The site on this resolvase HTH domain-containing protein, from the Terrabacteria group, poses a mixed chemical problem. A binder must cover a helical face rich in methionine and leucine, flanked by hydrophobic loops, while accommodating charged side chains that are costly to bury unpaired.

Target: MARKVESRYILFTGENHEIVKFDFTQRQIETFITLWNQGYPINKIADRLNTSKVSVALIAMDLKMAGRIGPRVGGLLGKKKVIS

Starting minibinder: PSEEEVVKEFEKLLEHMSRRDLRNMAKGLKRFIAINKAKAALSPKEKDYAESNVRVAKRVLKRAEAMLAQ

Computed backbone of the complex, before any changes:
């Protein structure tokens, strides 16, 4: 039926008691890309998306391999010194 | 980005993780590998990038498991 309008970005359709979420909306992925390009460390991106650092790291891996994000200063850690 | 560069970035990230985060990463990588193997088998358009994901994730998983074994 007409659910194609809102594509889901699927890493994996996991359940809520799993630590890692693999089912994200396209809006969440767009937010990720924006924050990635602004240099946010992955723990801050995870906070903003209300998800785990592991989930965000895996989104980054998938988007890098798909060519949807490029390199940035600081890589996965971003503009660091605020992390940990 | 090359697979080697991505592996190096993830190995650096692992060094900043607690043991709990490492366990969660290992679980996540295993599921990520399974998903990408299925993509490679089912989608010719996505096969190459999905296989790249599997290769990279396996290398990062091997590192995470080695760190957990210490």
């Amino acid at each position: 039926m007409a659910r194609k309008v809102e594509s889901r970005y699927i890493l994996f359709t996991g359940e809520n008691h799993e630590i890692v979420k693999f089912d994200f909306t396209q809006r969440q992925i767009e937010t990720f890309i924006t924050l990635w390009n602004q240099g946010y460390p992955i723990n801050k991106i995870a906070d903003r998306l209300n998800t785990s650092k592991v989930s965000v790291a895996l989104i980054a891996m998938d988007l890098k391999m798909a060519g949807r994000i490029g390199p940035r200063v600081g890589g996965l850690l971003g503009k660091k010194k605020v992390i940990s | 980005p090359s697979e080697e560069e991505v592996v190096k970035e993830f190995e650096k990230l692992l060094e900043h993780m607690s043991r709990r985060d490492l366990r969660n990463m290992a679980k996540g990588l295993k599921r990520f590998i399974a998903i990408n193997k299925a993509k490679a088998a089912l989608s010719p358009k996505e096969k190459d990038y999905a296989e790249s994901n599997v290769r990279v994730a396996k290398r990062v998983l091997k590192r995470a498991e080695a760190m957990l074994a210490q």

Nothing here is measured in a laboratory: every structure is predicted, and each effect is judged from the computed interface.

The binder has 70 residues in three helices. Its Phe10 and Phe32 both lie against target Met61, while its Glu9, Asp21 and Asn53 pair with target Lys64, Lys53 and Asp62, respectively. All mutations are in the binder, and each mutant is made from the running best and compared with it.

## Mutant 1

With Val6Tyr, Asn24Leu, Ser52Tyr and Asn53Leu, the modelled interface deteriorates sharply. Both tyrosines reach target Met65, but Leu53 cannot keep the hydrogen bond to target Asp62, and binder Phe32 leaves target Leu11 and Leu58. These losses plausibly outweigh the added contacts.

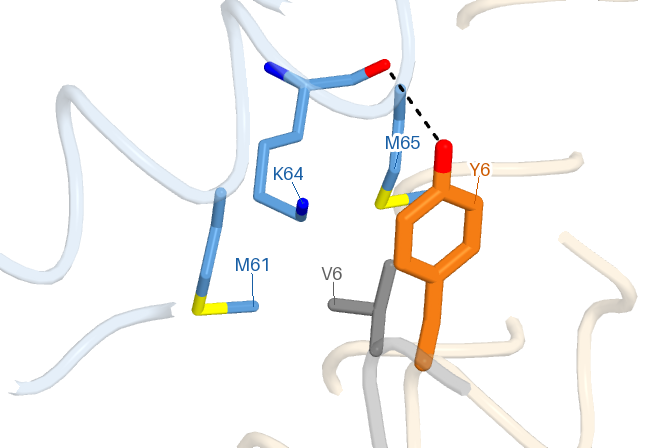
Val6Tyr, with the old side chain gray, the new one orange, and target Met61, Lys64 and Met65 blue. The close-ups each come from a single predicted structure, whose polar contacts are dashed; some don't hold up in repeat predictions, and the text doesn't count them.

## Mutant 2

Phe10Tyr, Asp21Glu, Asn24Leu and Lys62Ala leave predicted affinity about the same and are not kept. Tyr10 preserves the ring's packing and adds hydrogen bonds to the backbone of target Ala57 and Met61, while Glu21 still pairs with target Lys53. Lost contacts with target Phe12, Ile19 and Leu77 may offset any gain.

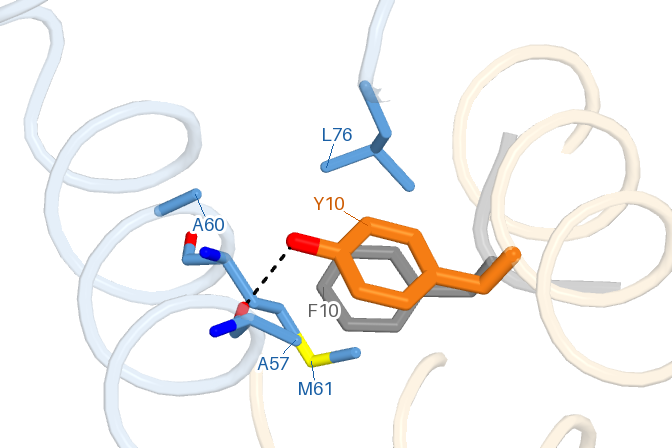
Phe10Tyr beside target Ala57, Ala60, Met61 and Leu76.

## Mutant 3

Phe10Met, Met25Lys, Arg31Val and Lys39Asn make the modelled interaction much weaker. The binder cannot be placed reliably, so only the old contacts offer clues. Likely costs are removing the ring against target Met61 and putting a charge where binder Met25 covers target Val54.

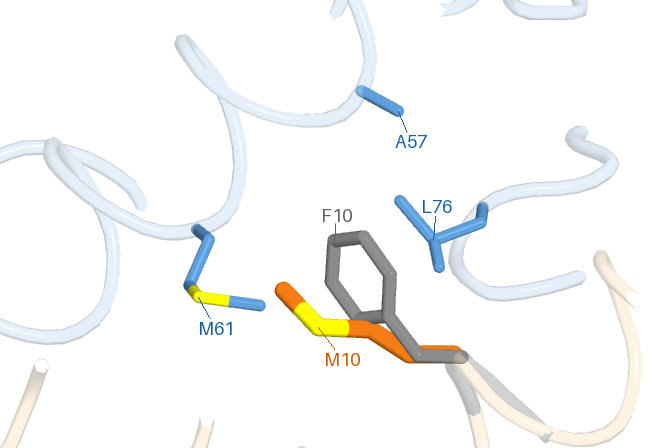
Phe10Met overlaid on the earlier pose, with target Ala57, Met61 and Leu76.

## Mutant 4

Predicted affinity is far lower with Leu13Met, Asn24Phe, Met25Tyr and Gly28Asp, and no dependable binding mode emerges. Binder Gly28 sits close to target Val20, Phe22, Val54 and Leu58, so aspartate may force both bulk and charge into a tight, greasy space.

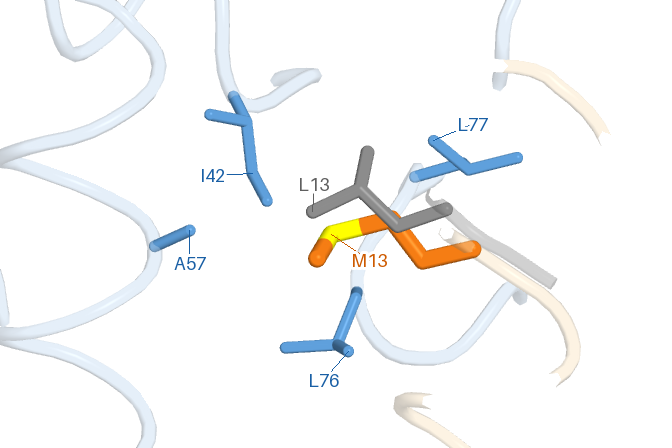
Leu13Met among target Ile42, Ala57, Leu76 and Leu77.

## Mutant 5

Glu9Lys, Leu13Met, Asn24Arg and Asn36Tyr greatly weaken the modelled interaction, leaving its geometry uncertain. Binder Glu9 normally forms a salt bridge with target Lys64, and lysine could turn that attraction into repulsion, although the other mutations may contribute.

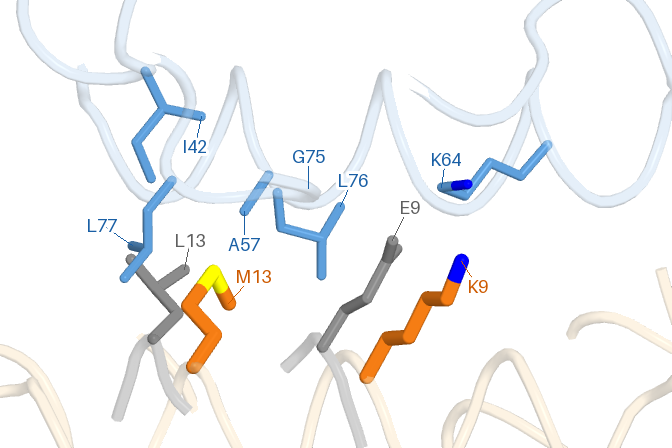
Leu13Met and Glu9Lys near target Ile42, Lys64 and Leu76.

## Mutant 6

The modelled interface deteriorates severely with Glu9Lys, Phe10Trp, Phe32Tyr and Ile35Ala. The new contacts cannot be trusted. Besides the charge reversal, both rings against target Met61 grow, which may crowd them, and alanine probably falls short of target Leu11, Phe12 and Phe22, which binder Ile35 covers.

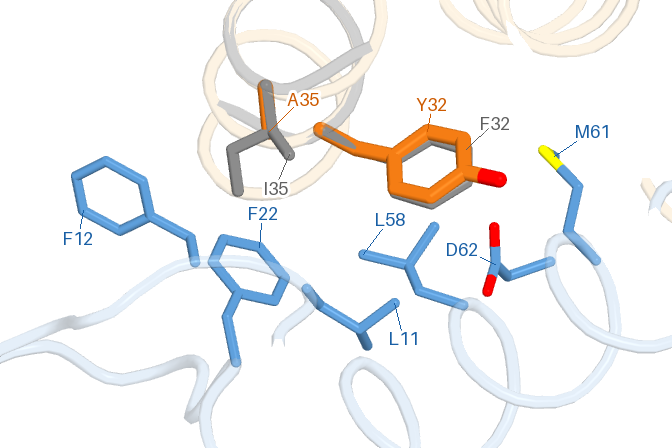
Phe32Tyr and Ile35Ala overlaid on the earlier pose, with target Leu11, Phe22, Leu58 and Met61.

## Mutant 7

Val6Trp, Glu9Asp, Phe10Val and Asn53Met give much lower predicted affinity. Val10 keeps target Leu76 but loses Ala57 and Met61, and binder Val56 also leaves that methionine. The salt bridge to target Lys64 and the hydrogen bond to target Asp62 disappear too. Trp6, now against target Lys64 and Leu76, apparently cannot compensate, and the starting design remains the running best.

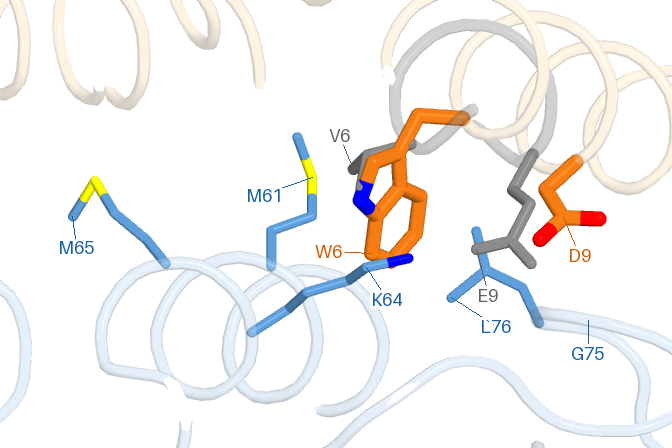
Val6Trp and Glu9Asp beside target Lys64, Met65, Gly75 and Leu76.

## Mutant 8

With Asn24Leu, Lys39Arg, Tyr49Met and Ala57Ser, the modelled interface improves, and all four are carried forward. Where Lys39 only grazes target Asp62, Arg39 forms a salt bridge, a job that suits its long side chain and broad guanidinium group. Binder position 24 trades target Ile19 for Val54, Met49 takes over the tyrosine's packing against target Met65 and Ala66, and Ser57 stays marginal. The salt bridge is an attractive explanation, but its effect is not isolated.

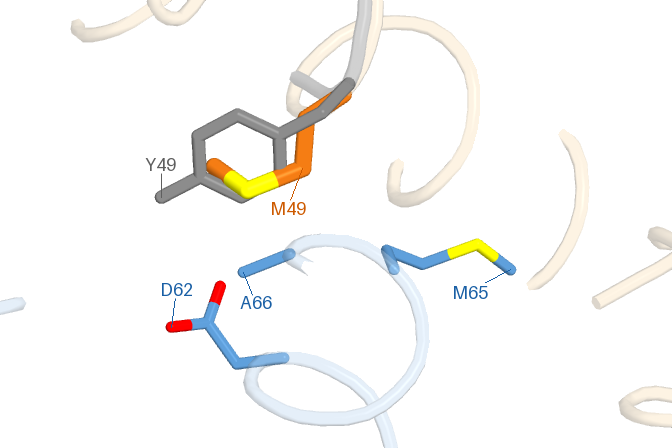
Tyr49Met beside target Asp62, Met65 and Ala66.

## Mutant 9

Glu9Asp, Phe10His, Asp21Glu and Lys27Val make little difference to the modelled interaction and are not retained. Both acids keep their salt bridges. His10 covers target Ala57, Met61 and Leu76 as phenylalanine does, and hydrogen bonds to the alanine's backbone. Preserving charge and a flat ring of modest size seems sufficient here.

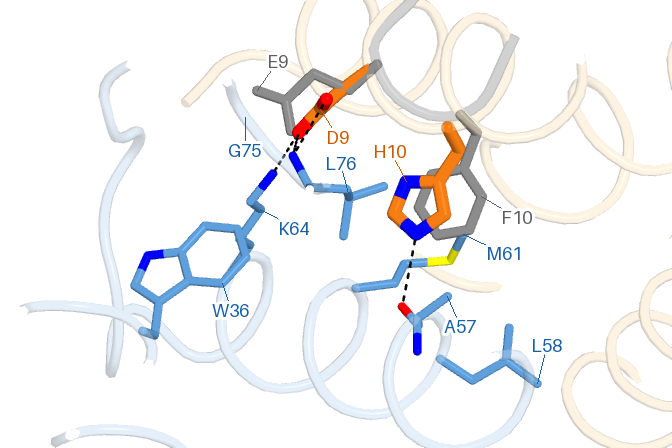
Glu9Asp and Phe10His with target Ala57, Met61, Lys64 and Leu76.

## Mutant 10

Glu9Arg, Lys12Tyr, Arg31Glu and Arg39His lower predicted affinity steeply. No convincing complex results, but the mutations remove the salt-bridge partners of target Lys64 and Asp62. Arg9 could repel the former, and a shorter, mostly neutral His39 is probably a poor match for the latter.

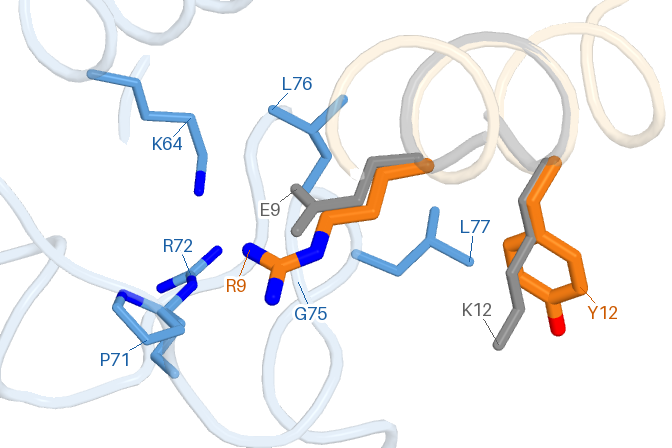
Glu9Arg and Lys12Tyr overlaid on the earlier pose, with target Lys64, Leu76 and Leu77.

## Mutant 11

Predicted affinity holds roughly level with Glu3Ser, Leu13Phe, Leu24Asn and Leu29Tyr, so the running best stands. The binder shifts, with Phe13 extending from target Leu76 to Ile42 and Leu77, and Tyr29 reaching target Met61 as well as Leu58. Looser contact between Asn24 and target Val54, and the departure of binder Phe32 from target Phe22, may cancel those gains.

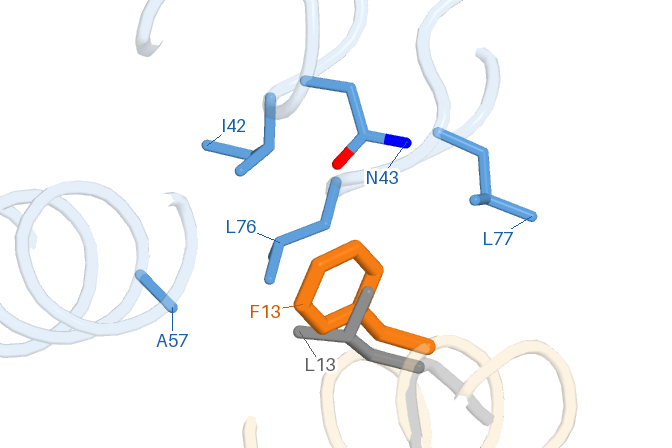
Leu13Phe near target Ile42, Leu76 and Leu77.

## Mutant 12

Phe10Leu, Leu13Val, Lys27Glu and Leu29Arg leave the modelled interaction far weaker and the binder's placement unresolved. Two side chains that cover target Leu76 shrink, and a charge replaces the leucine against target Leu58. Either change could undermine the hydrophobic contact.

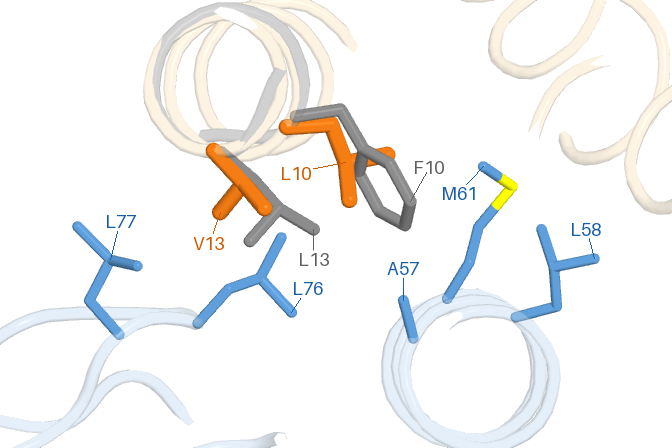
Phe10Leu and Leu13Val overlaid on the earlier pose, with target Ala57, Met61 and Leu76.

## Mutant 13

With Glu3Phe, Met17His, Gly28Pro and Ile35Thr, the modelled interface deteriorates greatly. Pro28 gains packing against target Phe12 and Val20, but Thr35 exchanges target Leu11 and Phe22 for Thr13, hydrogen bonding to its backbone. Binder Phe32 also loses target Phe22. Uncovering that ring may be costly, and proline may strain the binder's second helix.

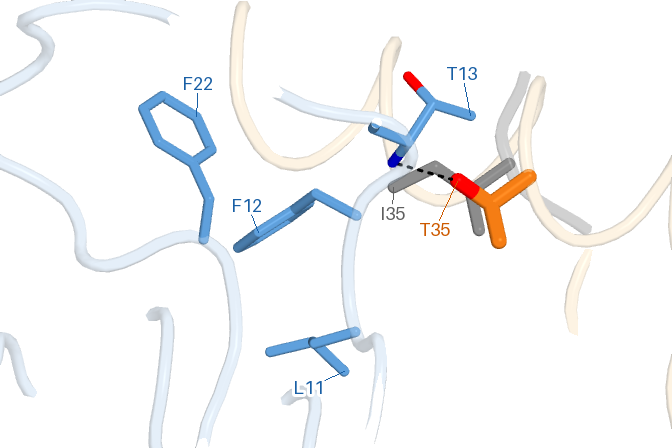
Ile35Thr beside target Leu11, Phe12, Thr13 and Phe22.

## Mutant 14

Glu4Asp, Glu5Asp, Asp21Glu and Arg31Thr give higher predicted affinity, and this mutant becomes the running best. Arg31 has no stable contact in the parent, whereas Thr31 rests against target Phe22, a contact its methyl group suits. Glu21 keeps the bridge to target Lys53, and binder Glu9 gains a hydrogen bond to the backbone of target Leu76. Neither Asp4 nor Asp5 engages the target steadily, so Thr31 is a plausible contributor, though the credit belongs to the set.

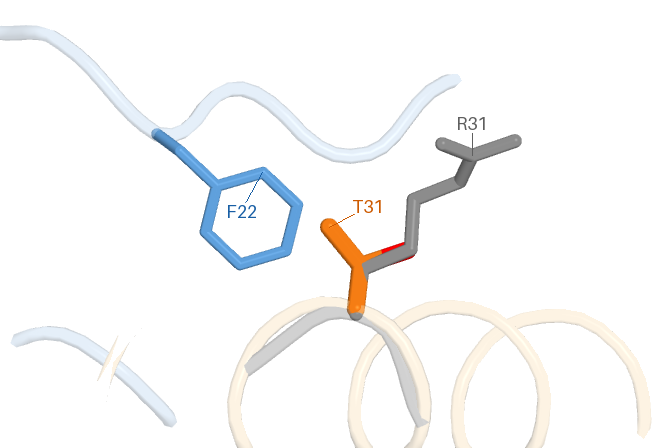
Arg31Thr beside target Phe22, with the old binder overlaid on the new pose.

## Mutant 15

The modelled interaction gets weaker with Met17Gln, Leu24Ala, Leu29Tyr and Asn36Leu. In the running best, Leu24 spans target Glu18, Ile19, Val20 and Val54, but alanine only brushes the last. Binder Thr31 also loses target Phe22. A hydrogen bond from Gln17 to target Lys53 and closer packing by Tyr29 apparently do not make up the difference.

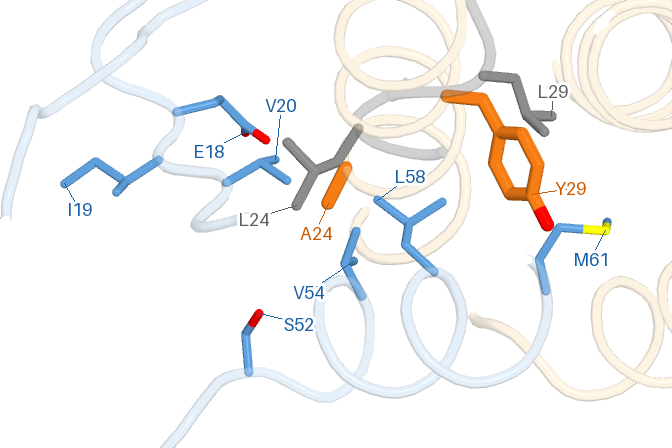
Leu24Ala and Leu29Tyr with target Glu18, Ile19, Val20, Val54, Leu58 and Met61.

## Mutant 16

Leu24Ala, Leu29Ser, Phe32His and Asn53Gln bring a large drop in predicted affinity. The binder shifts, and His32 keeps target Met61 and meets Phe12 but gives up Phe22, Leu58 and Asp62. Ala24 again sheds the leucine's packing. Since Gln53 still hydrogen bonds to target Asp62, reduced hydrophobic coverage is the likelier cause.

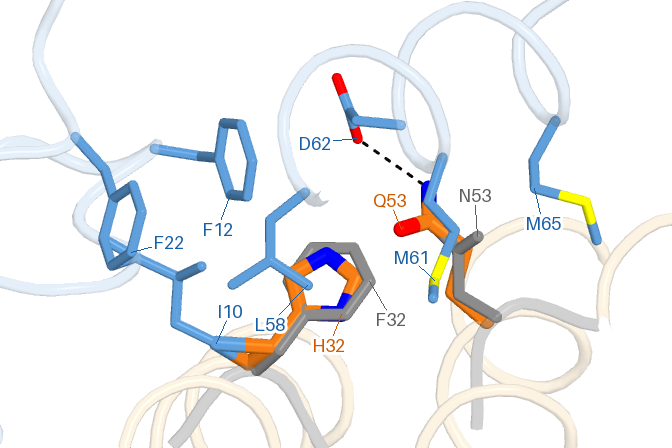
Phe32His and Asn53Gln among target Phe12, Phe22, Leu58, Met61, Asp62 and Met65.

## Mutant 17

With Val6Lys, Arg20Tyr, Leu29Asn and Arg39Tyr, the modelled interaction is much weaker, and no reliable arrangement is found. In the running best, Arg20 and Arg39 pair with target Glu18 and Asp62. Tyrosine can form neither salt bridge, and Lys6 puts a charge where valine meets target Met65, so several losses probably combine.

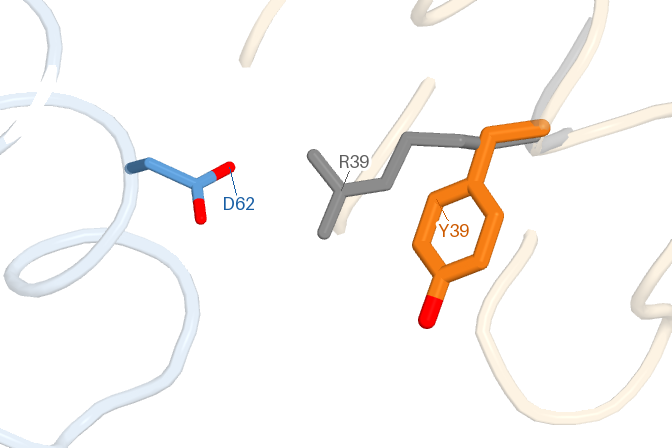
Arg39Tyr overlaid on the earlier pose, with target Asp62.

## What the target wants

The best design overall is mutant 14, with a confidently modelled interface and higher predicted affinity than the start. It carries Glu4Asp, Glu5Asp, Asp21Glu, Asn24Leu, Arg31Thr, Lys39Arg, Tyr49Met and Ala57Ser.

Final sequence: PSEDDVVKEFEKLLEHMSRRELRLMAKGLKTFIAINKARAALSPKEKDMAESNVRVSKRVLKRAEAMLAQ

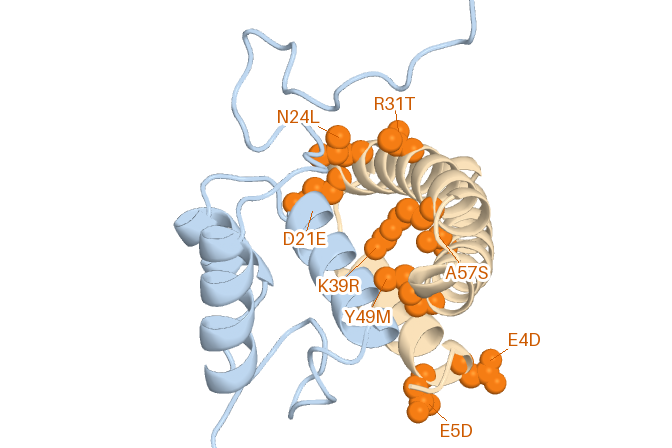
The final complex, with the target pale blue, the binder pale orange and side chains that differ from the start as orange spheres.

Because mutations always come in groups, preferences at single positions are inferences. The predictions favor two binder rings against target Met61. Position 10 accepts phenylalanine, tyrosine or histidine, while tryptophan and aliphatic replacements appear only in much poorer mutants. Position 32 fares best as phenylalanine. Around them, the favored binder covers target Leu76 with Leu13, target Val54 with Leu24 and Met25, target Phe22 with Thr31 and Ile35, and target Met65 with Val6, Met49 and Val56.

The predictions also favor partners for the target's charges: acids at binder positions 9 and 21 for target Lys64 and Lys53, binder Arg20 for target Glu18, and binder Arg39 and Asn53 for target Asp62. They disfavor a positive charge at binder position 9, aspartate or proline in place of Gly28, and charged or small polar residues in place of Leu29. Extra bulk or hydrogen bonds bring no predicted benefit when the central packing and charge pairing are sacrificed to get them.